# An antibody Fv against a helix-turn-helix DNA binding domain protein

A lone tyrosine was the only aromatic residue in this site on a helix-turn-helix DNA binding domain protein. It lay on a strand, within a heavily charged surface that also took in loops and helices.

Target sequence: MSETQWRLRDVDNRGPDGEPHEVTGAPKDLIAYLDGPVRRDLIGAQGAELLTQLIAACNDGDMATARTVGPKLSIYTEEVAP

Starting Fv: VH: DVQLQESGPSLVKPSQTLSLTCSVTGDSISFGKWSWIRKFPGNRLEYMGYVNSSGRTNYNPSLKSRISITRDTSKNQYYLDLNSVTTEDTATYYCANGNFEYWGQGTLVTVSA VL: DIVLTQSPATLSVTPGNSVSLSCRASQSVSDYLHWYQQKSHESPRLLIKYADERESGIPSRFRGRGRGTRFRLSINSVETEDFGMYFCQQDKRLPKTFGGGTKLEIK

In silico complex, binder last:
Amino acid sequence: MSETQWRLRDVDNRGPDGEPHEVTGAPKDLIAYLDGPVRRDLIGAQGAELLTQLIAACNDGDMATARTVGPKLSIYTEEVAP
Amino acid sequence: DVQLQESGPSLVKPSQTLSLTCSVTGDSISFGKWSWIRKFPGNRLEYMGYVNSSGRTNYNPSLKSRISITRDTSKNQYYLDLNSVTTEDTATYYCANGNFEYWGQGTLVTVSA
Amino acid sequence: DIVLTQSPATLSVTPGNSVSLSCRASQSVSDYLHWYQQKSHESPRLLIKYADERESGIPSRFRGRGRGTRFRLSINSVETEDFGMYFCQQDKRLPKTFGGGTKLEIK
Repeated sequence: MSETQWRLRDVDNRGPDGEPHEVTGAPKDLIAYLDGPVRRDLIGAQGAELLTQLIAACNDGDMATARTVGPKLSIYTEEVAP
Repeated sequence: DVQLQESGPSLVKPSQTLSLTCSVTGDSISFGKWSWIRKFPGNRLEYMGYVNSSGRTNYNPSLKSRISITRDTSKNQYYLDLNSVTTEDTATYYCANGNFEYWGQGTLVTVSA
Repeated sequence: DIVLTQSPATLSVTPGNSVSLSCRASQSVSDYLHWYQQKSHESPRLLIKYADERESGIPSRFRGRGRGTRFRLSINSVETEDFGMYFCQQDKRLPKTFGGGTKLEIK
């Protein structure tokens, strides 16, 4: 049985052709990206709190909260059909 | 509630620099992306560029390095400078956040001698 | 730059009828295609993000579909408040670009 996959789109982080960075995988793969590159680029307590909420939503499998909080960081999440 | 408001001159002479301010309330410009878009006569929209949370910028190549977008996080404002304007730069200028969910009211800037 | 071609340029419709607006991209934008409404003397309003996701507060009569190079915005049972300009916008590649717009007007 396949595990549910998530997709993260970081529209603030773009490659040389201007395309957004995407991460597709288990919630833990998204968390690794959020808690690494995204956290390193954040400034300010409100952004850090939003990121903490987004990471917690990913950890809890809570897509509804992730879809509410993520866009405030220019980060968009969705479930990916198997 | 996020609100954006453009301010600046409504009339600029050719060859001068067009300078606009976007004042943001209800959110901090220290997060996300903060953009400028303009609408020409005839309803054509053009993305001009953004400044992001790290102070990095992205500009539409059509503006040929005439554009500069900067910010002042202590005032929660970000700015557009467009150099060497011509009458072709006459447009309504909007500030907007990075996903274009929130827009300012727009300000008409006329470039005329 | 990715060119977005919207058609038709103008749609005349009687309130209560349904319409479909087209946006075609010069190269694939995947689902990075968004739709905006702009009424006279107002700022653009985000309607649909990522091809088919309605923004909060947008009536269900607005539906988006498409992927790649071909996208449509449908408005079921057009209401008088729906008249105005509609723009598509891509965010797959920088610079972000807008379509030329479709004017929805009363027949």

All structures and outcomes here were computed, with each effect judged by comparing modelled interfaces, and none was measured. H: and L: mark the binder's heavy and light chains, numbered sequentially along each, while unprefixed residues belong to the target. Each variant was compared with the template, the best design up to that point.

## The light chain along the strands and loop

L:Leu94Asp, in CDR-L3, was computed to be unfavorable. The leucine had rested against Arg14 in a target loop, and the variant could not be placed reliably. Aspartate might seem a natural partner for arginine, but the leucine's nonpolar contact may have mattered more than charge.

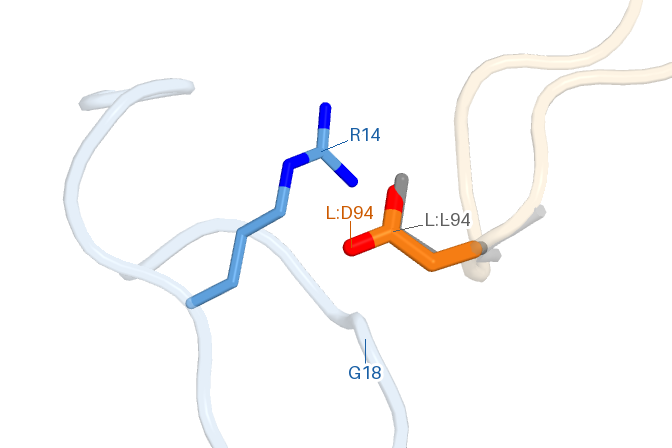
L:Leu94Asp near Arg14 and Gly18, with the old side chain in gray, the new one in orange and target residues in blue. Each close-up shows one of several predicted models, with close polar atoms joined by dashes; some don't hold up in repeat predictions, and the text doesn't count them.

Next door, L:Arg93Lys left predicted binding essentially unchanged. Arginine had formed a salt bridge with Asp17, whereas lysine paired with Glu19. One ion pair apparently substituted for the other, and the template kept its arginine.

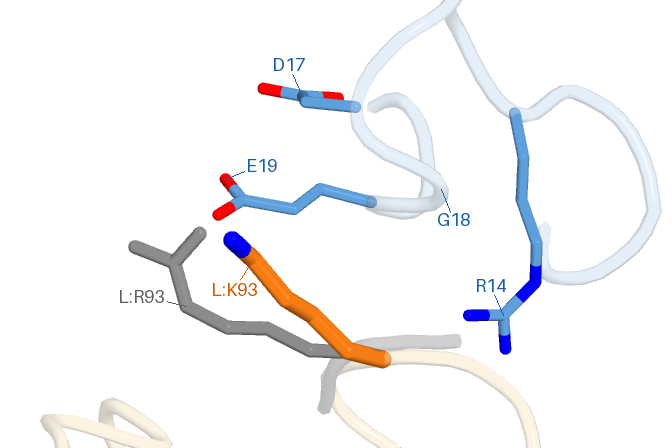
L:Arg93Lys with Arg14, Asp17, Gly18 and Glu19.

The calculation disfavored L:Tyr50Ile in CDR-L2. The ring had lain against Arg9 and Tyr76, the site's tyrosine, and without it no dependable binding arrangement emerged. A short, branched isoleucine probably could not replace that broad, flat surface.

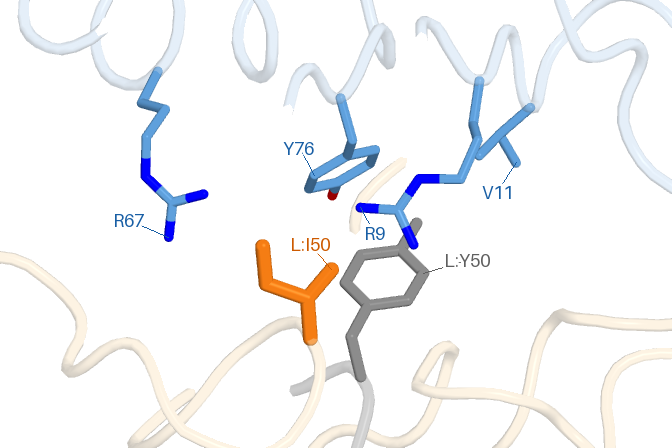
L:Tyr50Ile among Arg9, Val11, Arg67 and Tyr76.

## The helical patch and the loop around Asp12

H:Ser53Leu, in CDR-H2, was predicted to strengthen binding. Serine had made no consistent contact with the target, while leucine just reached Leu42, Lys72 and Leu73. Extra nonpolar surface beside these leucines may have helped, although such faint contacts explained the gain only partly. This variant became the template.

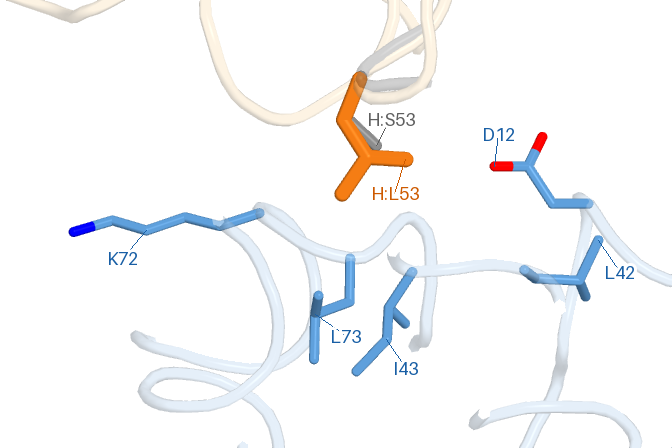
H:Ser53Leu near Leu42, Lys72 and Leu73, with the old binder laid onto the new pose.

L:Leu94Asp was tried again on this template, and the predicted effect was strongly negative. As before, a leucine that leaned on Arg14 gave way to a variant with an uncertain position, so the earlier result held in a second background.

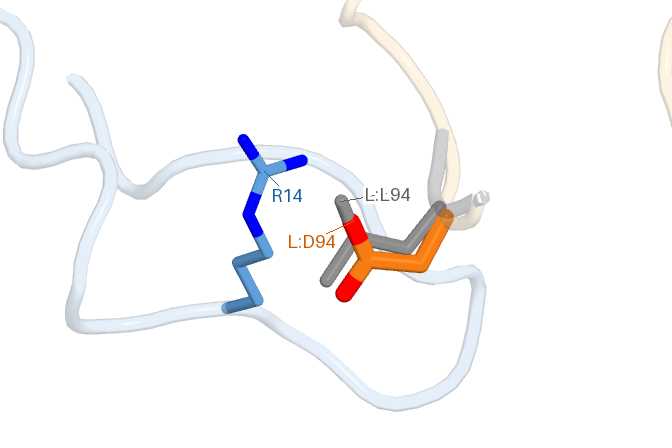
L:Leu94Asp beside Arg14.

In CDR-H1, H:Phe31Met was computed to be highly unfavorable. Phenylalanine had nestled against the helical residues Gln46, Leu50 and Lys72, but the methionine variant found no trustworthy placement. Hydrophobicity alone seemed insufficient, and the ring's size and rigidity probably counted.

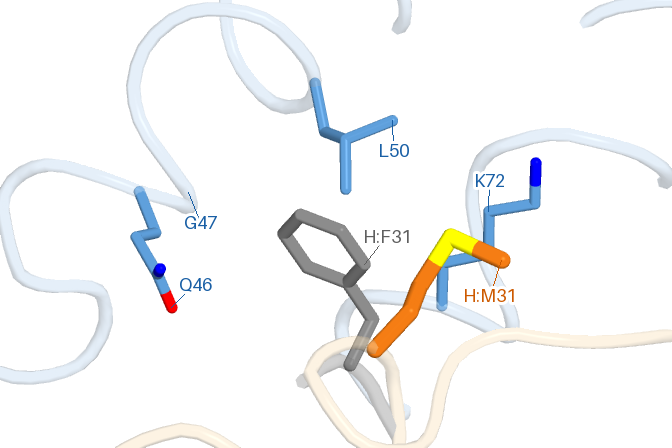
H:Phe31Met by Gln46, Gly47, Leu50 and Lys72, with the variant laid onto the earlier design's pose.

The charge reversal H:Lys33Glu, in the same loop, was favored by the calculation. Lysine had touched Ser74 and formed a salt bridge with Asp12, but it also sat near the like-charged Arg14. Glutamate hydrogen-bonded to Ser74 instead. Asp12 gained new partners in H:Asn52 and H:Arg56, and H:Leu53 settled against Leu73, while L:Asp91 lost a backbone hydrogen bond to Arg14. Relief of repulsion and a better polar network plausibly outweighed the losses. The swap was carried forward.

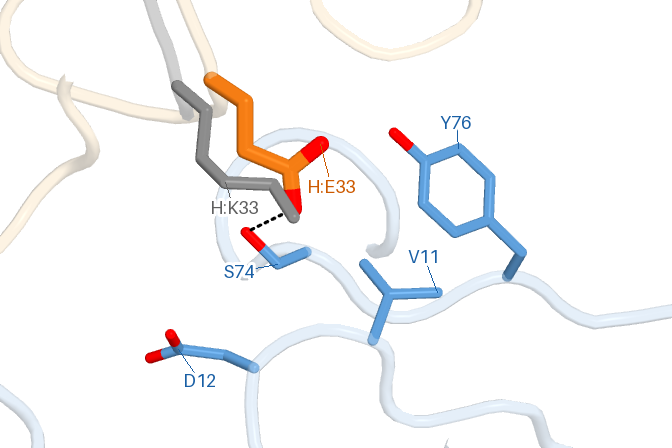
H:Lys33Glu with Val11, Asp12, Ser74 and Tyr76.

## Charged residues around the site

L:Asp31Trp, in CDR-L1, was computed to be about neutral and was not kept. Aspartate had formed salt bridges with Arg7 and Arg9 while lying close to the like-charged Glu78. Tryptophan simply lay against Arg7. The new contact and reduced repulsion may have offset the lost ion pairs.

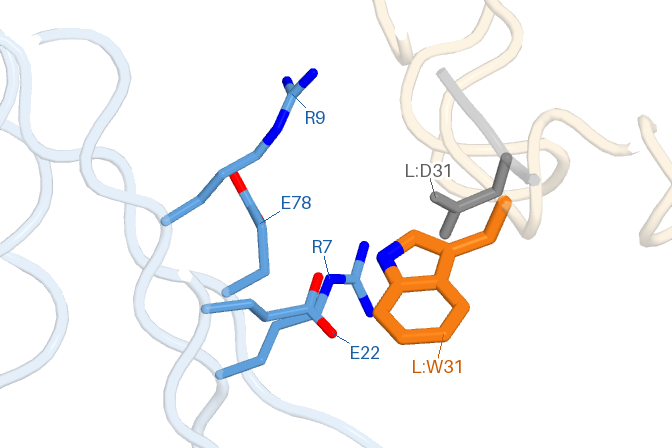
L:Asp31Trp among Arg7, Arg9, Glu22 and Glu78.

For L:Leu94Met, the predicted effect was negative. Methionine only grazed Arg14, where leucine had made firm contact. Taken with the aspartate variants, this suggested that the position depended on leucine's branched shape as well as its nonpolar character.

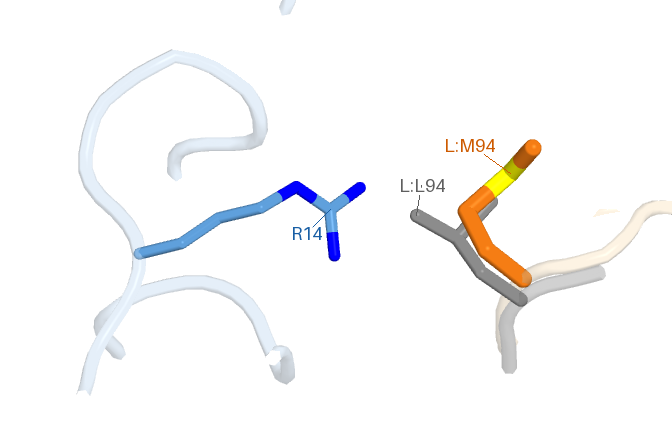
L:Leu94Met beside Arg14, with the old binder laid onto the new pose.

Together, H:Ser54Lys in CDR-H2 and L:Arg93Lys were predicted to strengthen binding greatly. H:Ser54 had only brushed Leu42, whereas H:Lys54 formed salt bridges with both Asp12 and Asp41. L:Arg93 had touched Asp17 and hydrogen-bonded to its backbone, and its replacement again paired with Glu19. Elsewhere, H:Asp27 gained a salt bridge with Lys72, and H:Asn99 lost contact with Tyr76.

A long cationic side chain between two acids offered a plausible explanation, especially as L:Arg93Lys had been neutral on an earlier template. However, H:Ser54Lys was never tried alone, so the gain belonged to the pair. Both swaps entered the template.

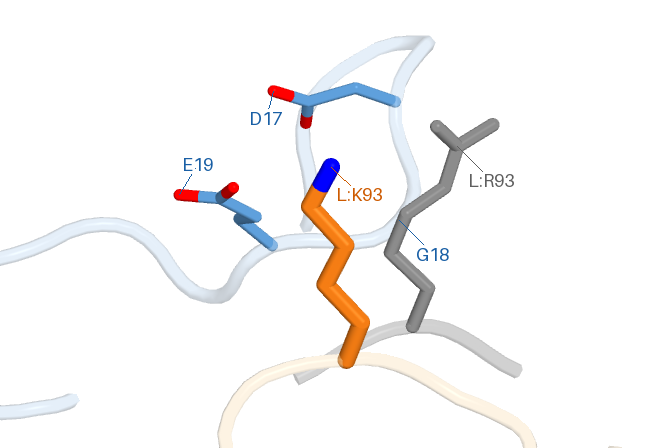
L:Arg93Lys with Asp17, Gly18 and Glu19.

## The heavy chain from Lys72 to Tyr76

H:Gly32Gln, in CDR-H1, was strongly disfavored by the calculation. Glycine had made a backbone-to-backbone hydrogen bond with Lys72. Glutamine instead pressed against that residue, and the binder shifted. H:Glu33 took over the backbone bond and some other contacts formed, but H:Phe31 left Leu50 and Lys72, and H:Asp27 lost its salt bridge. The close approach of the two backbones probably left little room for a side chain.

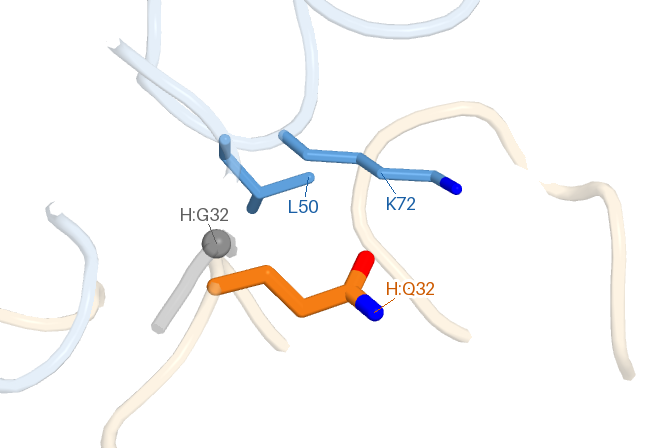
H:Gly32Gln near Leu50 and Lys72, with the old binder laid onto the new pose.

Combining H:Glu33Leu with L:Glu53Thr in CDR-L2 was predicted to weaken binding. H:Glu33 had hydrogen-bonded to Ser74 and Tyr76, while leucine offered only nonpolar contact with Val11 and Ser74. L:Glu53 had paired with Arg67, albeit near the like-charged Glu78, and threonine made no lasting contact. Asp12 also lost its salt bridges with H:Lys54 and H:Arg56, though it gained contacts with H:Tyr50 and H:Asn52. The lost polar interactions probably mattered, but the cost could not be divided between the swaps.

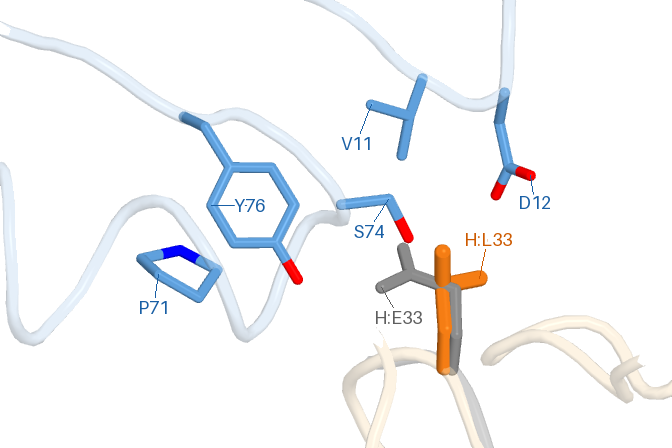
H:Glu33Leu with Val11, Asp12, Pro71, Ser74 and Tyr76.

The predicted effect of H:Phe31Asn was sharply negative. The ring had covered Gln46, Gly47, Leu50 and Lys72, of which asparagine reached only Lys72. The H:Asp27 salt bridge and the H:Glu33 hydrogen bonds to Ser74 and Tyr76 disappeared too. Like the methionine result, this suggested that the ring held CDR-H1 in place.

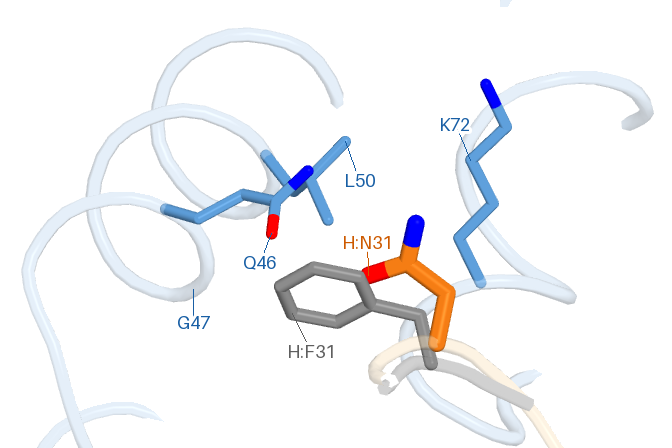
H:Phe31Asn by Gln46, Gly47, Leu50 and Lys72.

Reverting to serine with H:Leu53Ser was computed to be very unfavorable. Contact with Leu73 gave way to a hydrogen bond with Asp12. H:Glu33 acquired a salt bridge with Arg14 but came close to the like-charged Asp12, and Lys72 lost its contacts with H:Asp27, H:Phe31 and H:Gly32. The leucine therefore seemed to support the neighboring loop as well as its own contact.

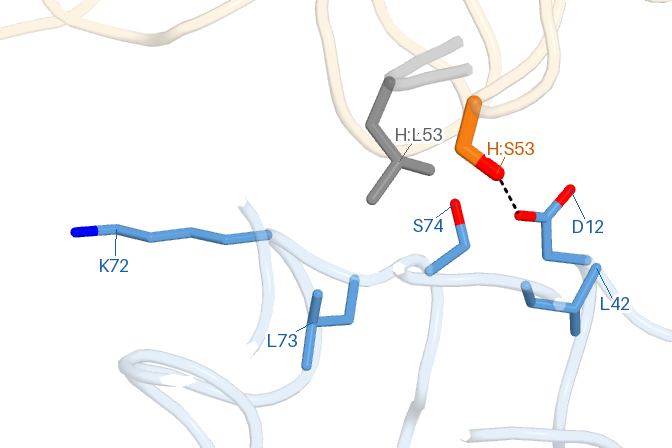
H:Leu53Ser among Asp12, Leu42, Lys72, Leu73 and Ser74.

H:Glu33Ile was predicted to weaken binding. Like leucine at this position, isoleucine touched Val11 and Ser74 but could not supply glutamate's side-chain hydrogen bonds to Ser74 and Tyr76. H:Asn99 regained contact with Tyr76, apparently without compensating. This single swap supported the inference that the two hydroxyl groups preferred a hydrogen-bond acceptor to nonpolar bulk.

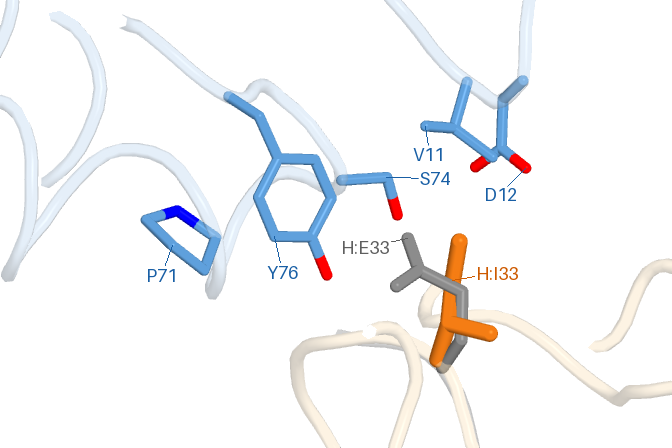
H:Glu33Ile with Val11, Asp12, Pro71, Ser74 and Tyr76.

## The whole interface

The best design carried H:Lys33Glu, H:Ser53Leu, H:Ser54Lys and L:Arg93Lys. It was computed to be far more favorable than the starting Fv, although confidence in its modelled interface was only moderate.

Final Fv: VH: DVQLQESGPSLVKPSQTLSLTCSVTGDSISFGEWSWIRKFPGNRLEYMGYVNLKGRTNYNPSLKSRISITRDTSKNQYYLDLNSVTTEDTATYYCANGNFEYWGQGTLVTVSA VL: DIVLTQSPATLSVTPGNSVSLSCRASQSVSDYLHWYQQKSHESPRLLIKYADERESGIPSRFRGRGRGTRFRLSINSVETEDFGMYFCQQDKKLPKTFGGGTKLEIK

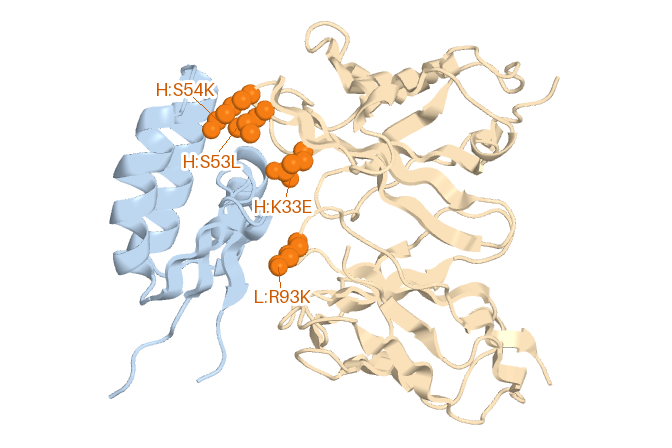
The final complex, with the target in pale blue, the binder in pale orange and side chains that differ from the start as orange spheres.

On the helical side, the predictions favored an aromatic ring at H:31 against Gln46, Gly47, Leu50 and Lys72, glycine at H:32 for backbone pairing with Lys72, and leucine at H:53 against Leu73. Beside these, they favored glutamate at H:33 for Ser74 and Tyr76. Lysine at H:54, between Asp12 and Asp41, was favored as part of a paired swap.

In the light chain, the predictions favored keeping tyrosine at L:50 against the strands and leucine at L:94 against Arg14. They tolerated either lysine or arginine at L:93, and either aspartate or tryptophan at L:31. They argued against removing the rings at H:31 and L:50, adding bulk at H:32, placing aliphatic residues at H:33, shrinking H:53 to serine, or replacing L:Leu94 with aspartate or methionine.